# A nanobody at the helical surface of a CsoR repressor

The starting design was a 118-residue nanobody that could not be placed on its target with any confidence. That target was a CsoR family copper-sensing transcriptional repressor from Candidatus Hakubella thermalkaliphila. Every structure and binding effect described here was computed, not measured.

Target sequence: MSCYLKGKDKILIRLKRMEGQVRGIQRMVQQGKYCIDILTQLSSVMAASQKLGLIVLENHIQGCVRDTVSHKRDNASVEELVKVIQEFVKS

Starting nanobody: QVQLQESGGGLVQAGGSLRLSCAASAASDDIVLTGWYRQAPGKERAAAAAANVFGGTIAADSVKGRFTISRDNAKNTVYLQMNSLKPEDTAVYYCAALDDGEEGETYWGQGTQVTVSS

In silico complex, binder last:
């Protein structure tokens, strides 16, 4: 079971919000709105996406990593967490 | 609900400087961008400068190099440092905070007048 599924409804709501923001930007482009207003909305979507990624990562850490660490010290679990963080930062 | 309070506007001579402040009534985990919009007489309100919560900044070409946006998260306050002001910068300046939470709202301040005399 994927560890992030505890927050599935919140994740889906935020994704639906971001879809609406993108549709709004499409309309702004069609209307020829000022470039900086469009870039501002794009910056907002980028921040929303990054914030959602951190929420997904937090749920993973709390679920999967907590189970691994509860009674053991395990370097492989720490290395896995580092890799997940590195992959998210690169994307 | 987040309430925004602007301060620091006023009358200044061309070439002068002003620093606008936008204080939020409370921290909100759902705010992803805070910025300054301005509305000159007879014009649409347009973005002047904005900063997202991860440090990315956007500024209108007309203000680049002259306006600097900064954030103090401990005080829930965003600042706009306006240098080398021109008469064309005369406008009502509005602070805005963009929300990506369940409600998806933009919060606006009441606006503060900036007047740049020649």
């Amino acid at each position: 079971m994927s560890c992030y599924l505890k927050g599935k409804d919140k994740i889906l709501i935020r994704l639906k919000r971001m879809e609406g923001q993108v549709r709004g930007i499409q309309r702004m482009v069609q209307q020829g709105k000022y470039c900086i207003d469009i870039l501002t909305q794009l910056s907002s979507v980028m921040a929303a996406s990054q914030k959602l990624g951190l929420i997904v990562l937090e749920n993973h850490i709390q679920g999967c990593v907590r189970d691994t660490v509860s009674h053991k010290r395990d370097n492989a679990s720490v290395e896995e967490l580092v890799k997940v963080i590195q992959e998210f930062v690169k994307s | 609900q987040v309430q925004l309070q602007e301060s620091g506007g006023g009358l200044v001579q061309a070439g002068g400087s002003l620093r606008l402040s936008c204080a939020a009534s409370a921290a909100s985990d759902d705010i992803v961008l805070t910025g300054w919009y301005r509305q000159a007489p007879g014009k649409e309100r347009a973005a002047a400068a904005a900063a997202n919560v991860f440090g990315g900044t956007i500024a209108a070409d007309s203000v680049k190099g002259r306006f600097t946006i900064s954030r103090d998260n401990a005080k829930n306050t965003v600042y706009l440092q306006m240098n080398s002001l021109k008469p064309e910068d005369t406008a009502v300046y509005y602070c805005a905070a963009l929300d990506d939470g369940e409600e998806g709202e933009t919060y606006w301040g009441q606006g503060t007048q900036v007047t740049v005399s020649s």

Numbering runs sequentially along each chain, without an antibody scheme. Each round made substitutions in the template, the best nanobody so far.

## CDR1 and CDR2 against the helices

Round 1 combined D30G and V32L in CDR1 with F54L in CDR2, none of which had defined contacts. The predicted effect was negative. The pose remained uncertain, leaving no contacts to explain why, and the starting design stayed the template.

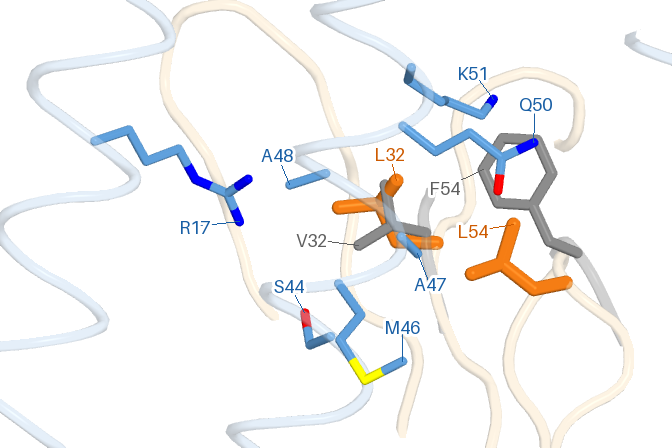
V32L and F54L near target S44, A47, Q50 and K51, with old side chains gray, new ones orange and target residues blue. The close-ups each come from a single predicted structure, whose polar contacts are dashed; a bond that most other predictions lack is treated as absent in the text.

Round 2 tried I58V alone, shortening a CDR2 side chain with no known partners. Its predicted effect was positive, and the variant became the template. A confident pose emerged, with V58 against target I36, L39 and T40. This largely hydrophobic patch probably accommodated valine more easily than the longer isoleucine.

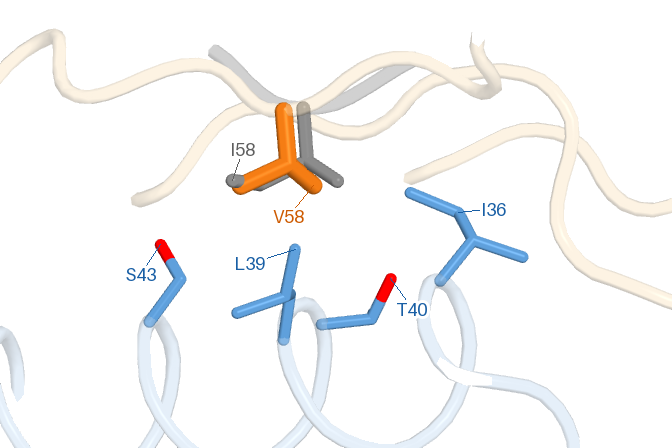
I58V with target I36, L39, T40 and S43.

Round 3 paired I31W with V32S. I31 had grazed target K51, while V32 rested on target S44, A47 and A48. The predicted effect was strongly negative, and the pose became uncertain again. Tryptophan may have been too bulky, or serine too small to cover the alanines.

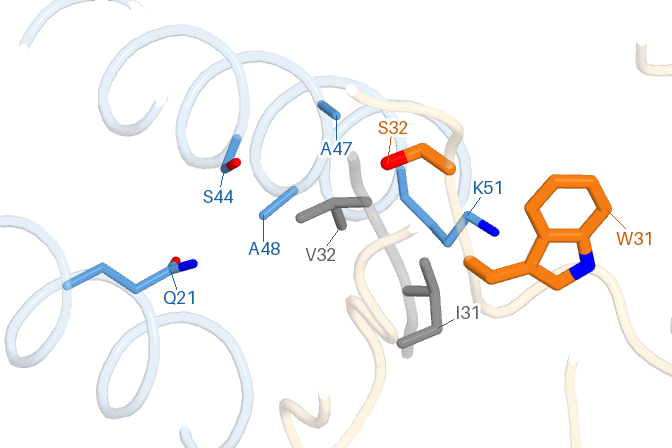
V32S and I31W with target S44, A47, A48 and K51.

Round 4 brought V32D, L33F and G101D. Beside V32's contacts, L33 lay on target T40, S43 and S44, and G101 of CDR3 brushed target R17. A large negative effect was predicted, with no reliable placement. Burying a charge against alanines or forcing a ring against the helix could each have been costly.

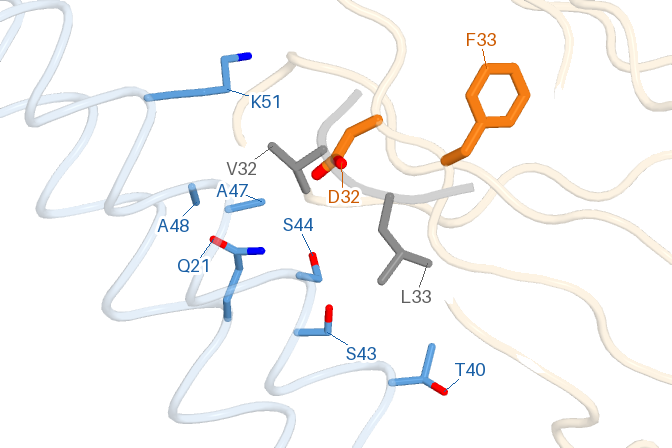
V32D and L33F overlaid on the template's pose, near target T40, S43, S44 and A47.

Round 5 revisited the CDR1 pair on the target's T40-to-A48 stretch, using V32N and L33I. The predicted effect was positive, and both were carried forward. I33 kept leucine's partners. N32 kept valine's and added packing and a hydrogen bond with target K51, suggesting that a compact, neutral amide could both cover the helix and reach the lysine.

Elsewhere, binder D29 gained salt bridges to target R14 and K51, and binder D99 gained one to R17. Binder D30 lost its bridge to R14, and framework contacts with target Y34 and D37 disappeared. The benefit may therefore have involved the wider interface.

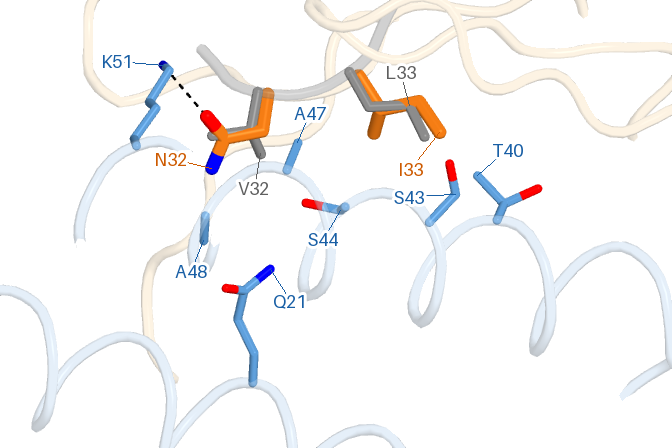
V32N and L33I with target T40, S43, S44, A47, A48 and K51.

Round 6 made N32I and V58S, replacing the hydrogen-bond partner of target K51 and the valine on target I36, L39 and T40. The predicted effect was sharply negative, and no dependable pose remained. Isoleucine cannot make the amide's bond, and serine offers little hydrophobic surface; either loss might have mattered.

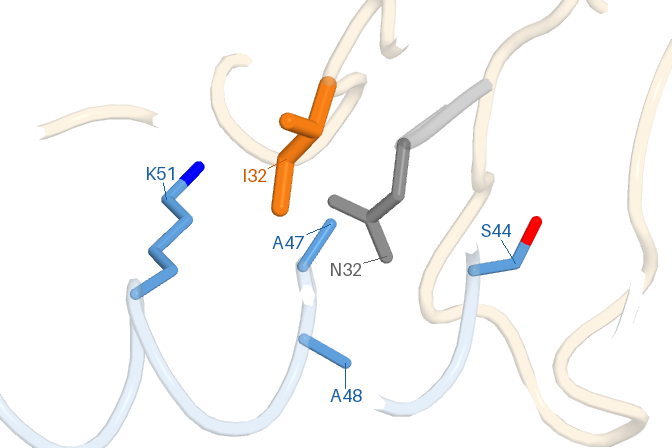
N32I with target S44, A47, A48 and K51.

## The edges of the contact surface

Round 7 introduced A50R, G56D and G101N. Binder A50 had lightly touched target T40, G56 target S43, and G101 target R17 and Q21. Together they had a strongly negative predicted effect, leaving the placement unresolved. These small residues may have allowed a close approach, and the glycines may have supported loop shapes that other residues adopt poorly.

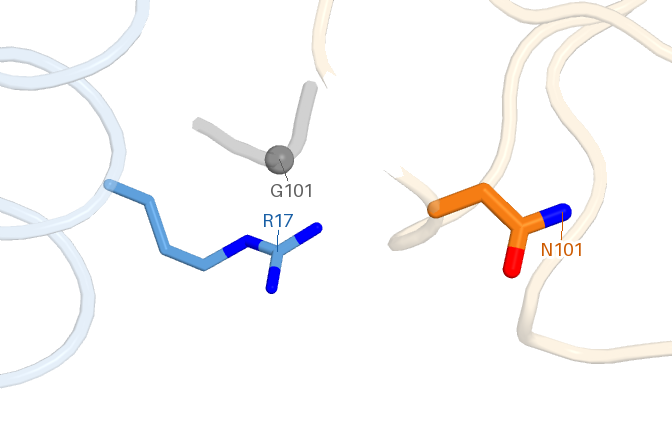
G101N overlaid on the template's pose, beside target R17.

Round 8 combined I31Y, N32Q and V53N. All three original residues met target K51: N32 through its hydrogen bond, I31 and V53 only marginally, with V53 also skimming target A47. The predicted effect was again large and negative, with no trustworthy pose. Glutamine's extra carbon may have misplaced the amide, though its companions could equally have been responsible.

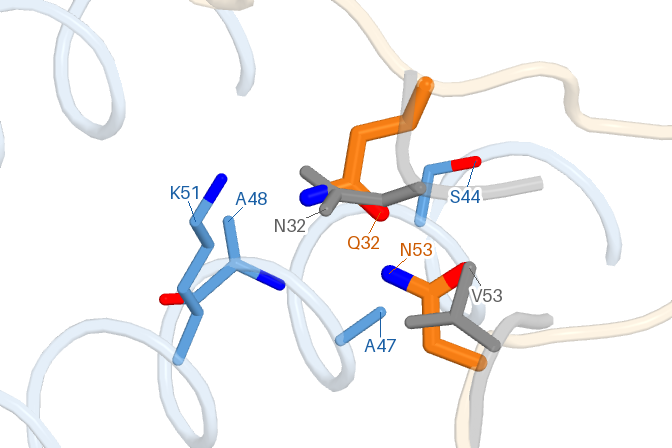
N32Q and V53N with target S44, A47, A48 and K51.

## The arginine-rich helix and neighboring contacts

Round 9 tested D30E and E102F. D30 had only just reached target R17, and E102 lay against target G20 and R23. The pair had a positive predicted effect and entered the template. E30 now packed against R17, F102 extended its coverage to target G24, and binder E103 gained a salt bridge to target R27. Glutamate's longer reach plausibly helped, as might a flat ring over the backbone that glycines leave exposed.

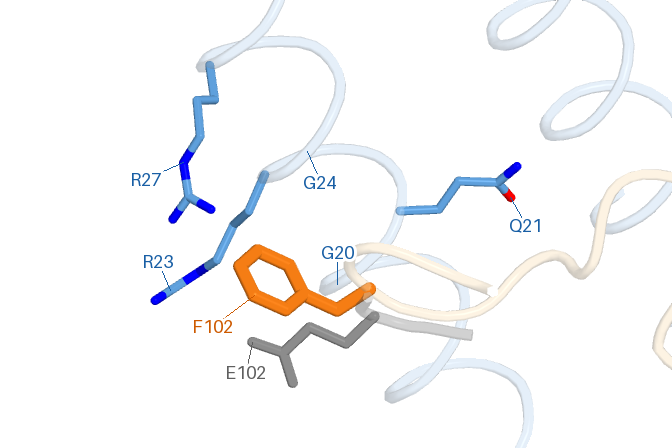
E102F with target G20, R23, G24 and R27.

Round 10 made I33L and L98P. I33 sat on target T40 and S44, while L98 was in slight contact with target T40 and Q41. The prediction was a large negative effect, and confidence in the pose vanished. Leucine at 33 had supported a pose earlier, so distortion of CDR3 by proline seemed the likelier cause, although it was not isolated.

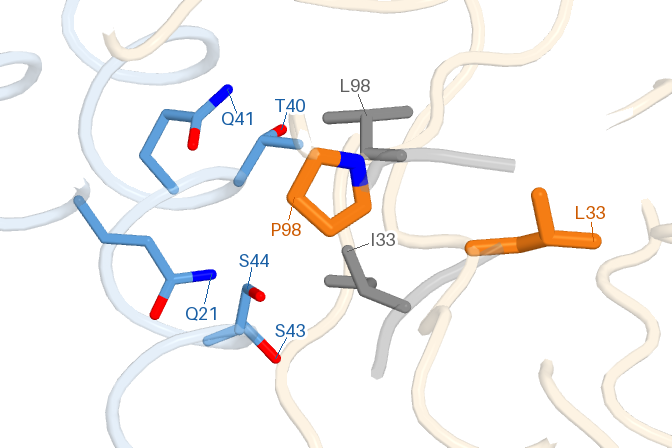
L98P and I33L with target T40, Q41 and S44.

Round 11 combined F54W, D100W and F102I. F54 nestled against target A47, Q50, K51 and L54; D100 formed a salt bridge with target R17; and F102 covered target G20, R23 and G24. The predicted effect was heavily negative, without a settled pose. Two bulky indoles, a lost charge and a branched replacement for a flat ring offered several possible causes.

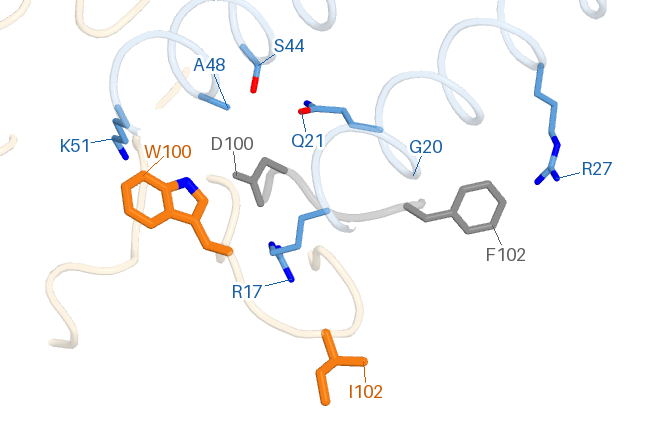
D100W and F102I overlaid on the template's pose, near target R17, G20 and R27.

Round 12 paired I33F, at the contact with target T40 and S44, and F102N, at the contact with target G20, R23 and G24. Their predicted effect was strongly negative, and the nanobody could no longer be placed reliably. As in round 4, a ring at 33 may have crowded the helix. Asparagine at 102 also offered neither phenylalanine's surface nor glutamate's charge.

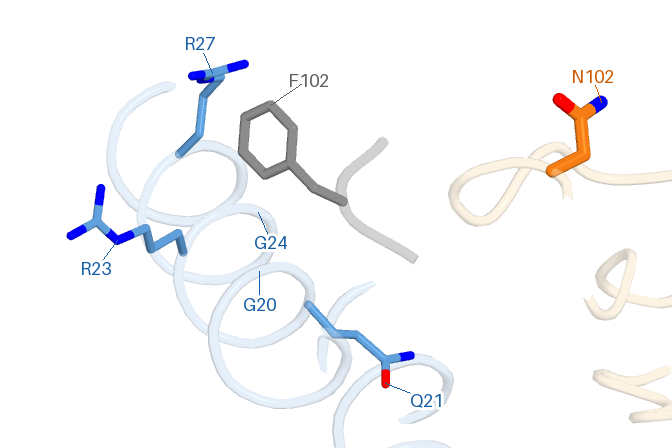
F102N overlaid on the template's pose, near target G20, R23 and G24.

Round 13 applied F54Y and D100S to the ring beside target A47, Q50, K51 and L54 and the aspartate paired with target R17. A large negative effect was predicted here too, with an uncertain pose. The added hydroxyl may have fitted poorly, while serine could not maintain the salt bridge.

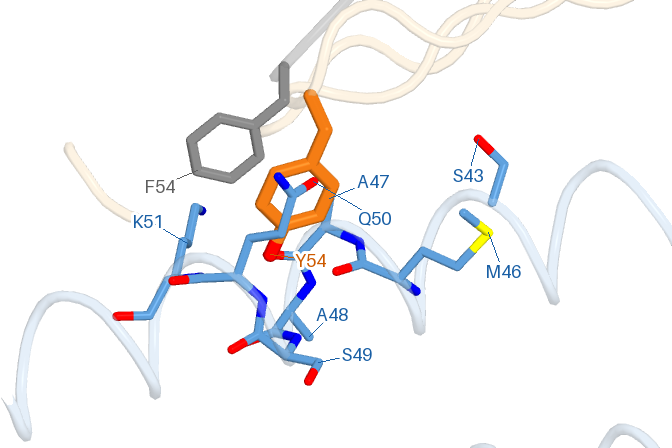
F54Y overlaid on the template's pose, near target A47, Q50 and K51.

Round 14 tried N52K and G101T. N52 had hydrogen-bonded to both the side chain and backbone of target S43 and packed on target A47; G101 skirted target R17 and Q21. The predicted effect was strongly negative, and no convincing placement survived. Lysine probably could not reproduce those short-range bonds, and threonine may have strained CDR3.

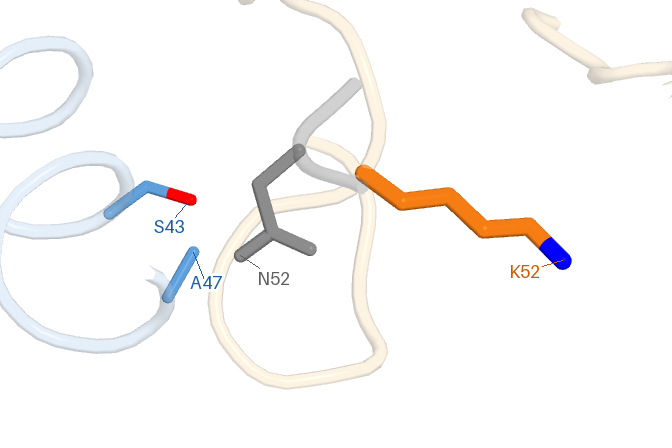
N52K overlaid on the template's pose, beside target S43 and A47.

## CDR3, CDR1 and the target's basic side chains

Round 15 made only L98Y, at the light contact with target T40 and Q41. The predicted effect was negative, although the pose held. Y98 merely grazed Q41. Binder E30 gained a salt bridge to target R17, but D99 and D100 lost theirs, and F102 left target G20. The larger ring apparently displaced CDR3, showing how a marginal contact residue can position its neighbors.

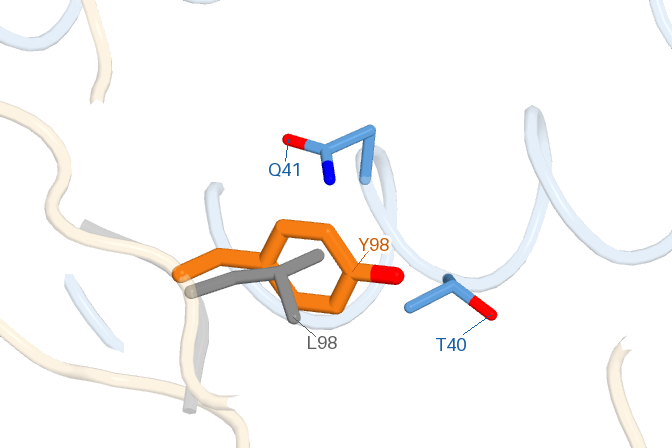
L98Y with target T40 and Q41.

Round 16 combined D99E, F102E and E103Y. D99 and E103 had formed salt bridges with target R17 and R27, respectively, while F102 lay over target G20, R23 and G24. This time the predicted effect was positive, and all three joined the template.

The restored E102 packed on target G20, R23 and R27, bridged both arginines and made a backbone hydrogen bond to R27. Y103 also packed on R27. E99 had no persistent target contact, but binder D29 and E30 gained bridges to R17, while N32 lost its packing on target K51. Tyrosine at 103 may have freed R27 to pair with E102, which would explain why glutamate did more here than before round 9.

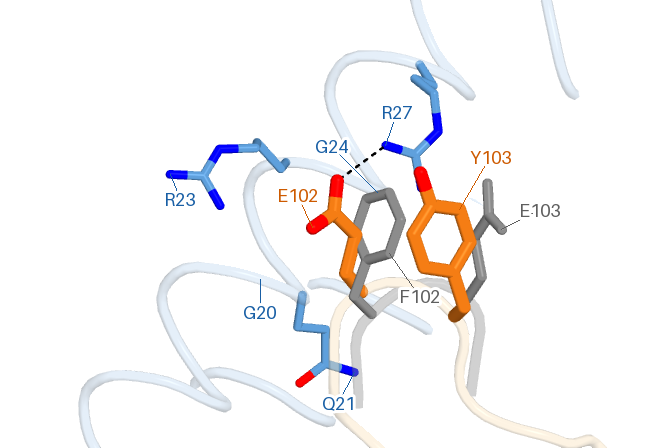
F102E and E103Y with target G20, R23, G24 and R27.

Round 17 introduced S28Y, A50L and D100M. S28 and A50 had brushed target K51 and T40, respectively, and D100 both packed on and bridged target R17. The predicted effect was negative. Y28 still hardly reached K51, but L50 packed on T40 and M100 on target R17, M18 and A48. Binder N32 gained a bond to the target's S44 backbone, and I33 gained packing on S43.

Against these gains, the R17 bridges from positions 29 and 100 disappeared, along with N32's packing on target A48 and N52's bond to the S43 backbone. The added hydrophobic contact seemingly did not repay these losses.

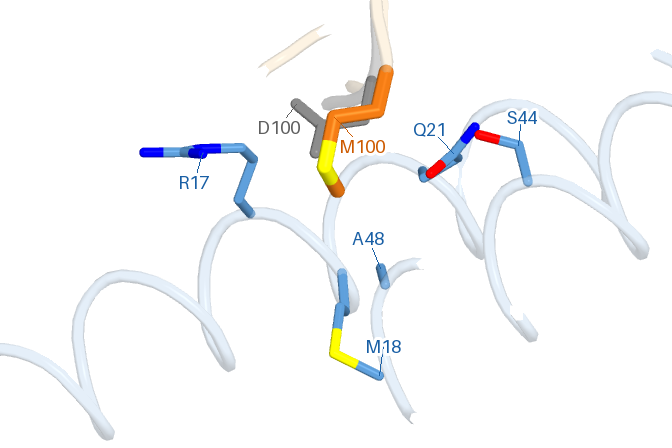
D100M with target R17, M18 and A48.

Round 18 made D29L and V58T. D29 had bridged target R14, R17 and K51, with a backbone hydrogen bond to K51, while V58 lay on target L39 and T40. The predicted effect was severely negative, and the pose became unreliable. Leucine removed the charge shared by three basic partners, and threonine put a hydroxyl in a hydrophobic contact; either could have contributed.

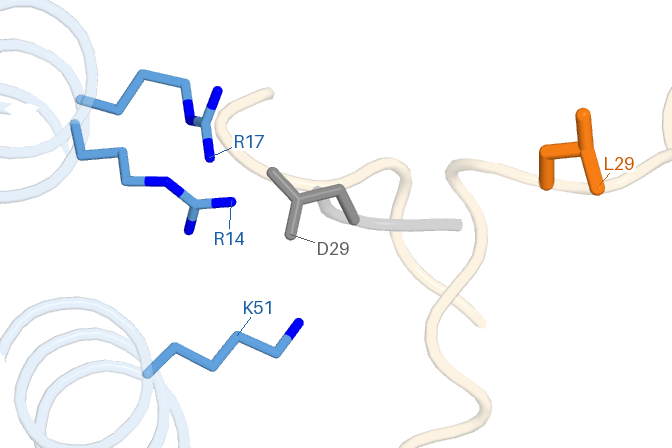
D29L overlaid on the template's pose, near target R14, R17 and K51.

## The assembled interface

The best design came from round 16. It carried D30E, V32N, L33I, I58V, D99E and E103Y, with a confident pose and a large positive predicted effect relative to the start.

Final nanobody: QVQLQESGGGLVQAGGSLRLSCAASAASDEINITGWYRQAPGKERAAAAAANVFGGTVAADSVKGRFTISRDNAKNTVYLQMNSLKPEDTAVYYCAALEDGEYGETYWGQGTQVTVSS

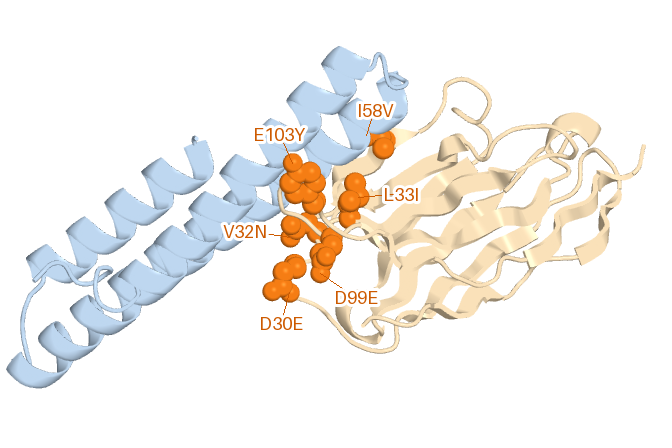
The final complex, with the target pale blue, the binder pale orange and side chains differing from the start shown as orange spheres.

The predictions favored acidic binder residues facing the target's basic groups: D29, E30 and D100 around R14, R17 and K51, and E102 between R23 and R27, supported by the aromatic Y103.

Along the target's other contacted helix, they favored compact side chains: N32 over S44, A47 and A48 with a hydrogen bond to K51, I33 on T40 and S44, N52 bonded to S43, and hydrophobic V58 on L39 and T40. Binder F54 supplied a ring beside target Q50, K51 and L54. From the framework, binder E44 hydrogen-bonded to target Y34, and binder A47 packed on target I36.

The predictions disfavored tyrosine at binder position 98. They also disfavored designs that removed the charge at 29 or 100, put a ring at 33 or a polar residue at 58, or replaced N52, F54 or G101. Those substitutions all came in combinations, so the case against any one of them remains tentative.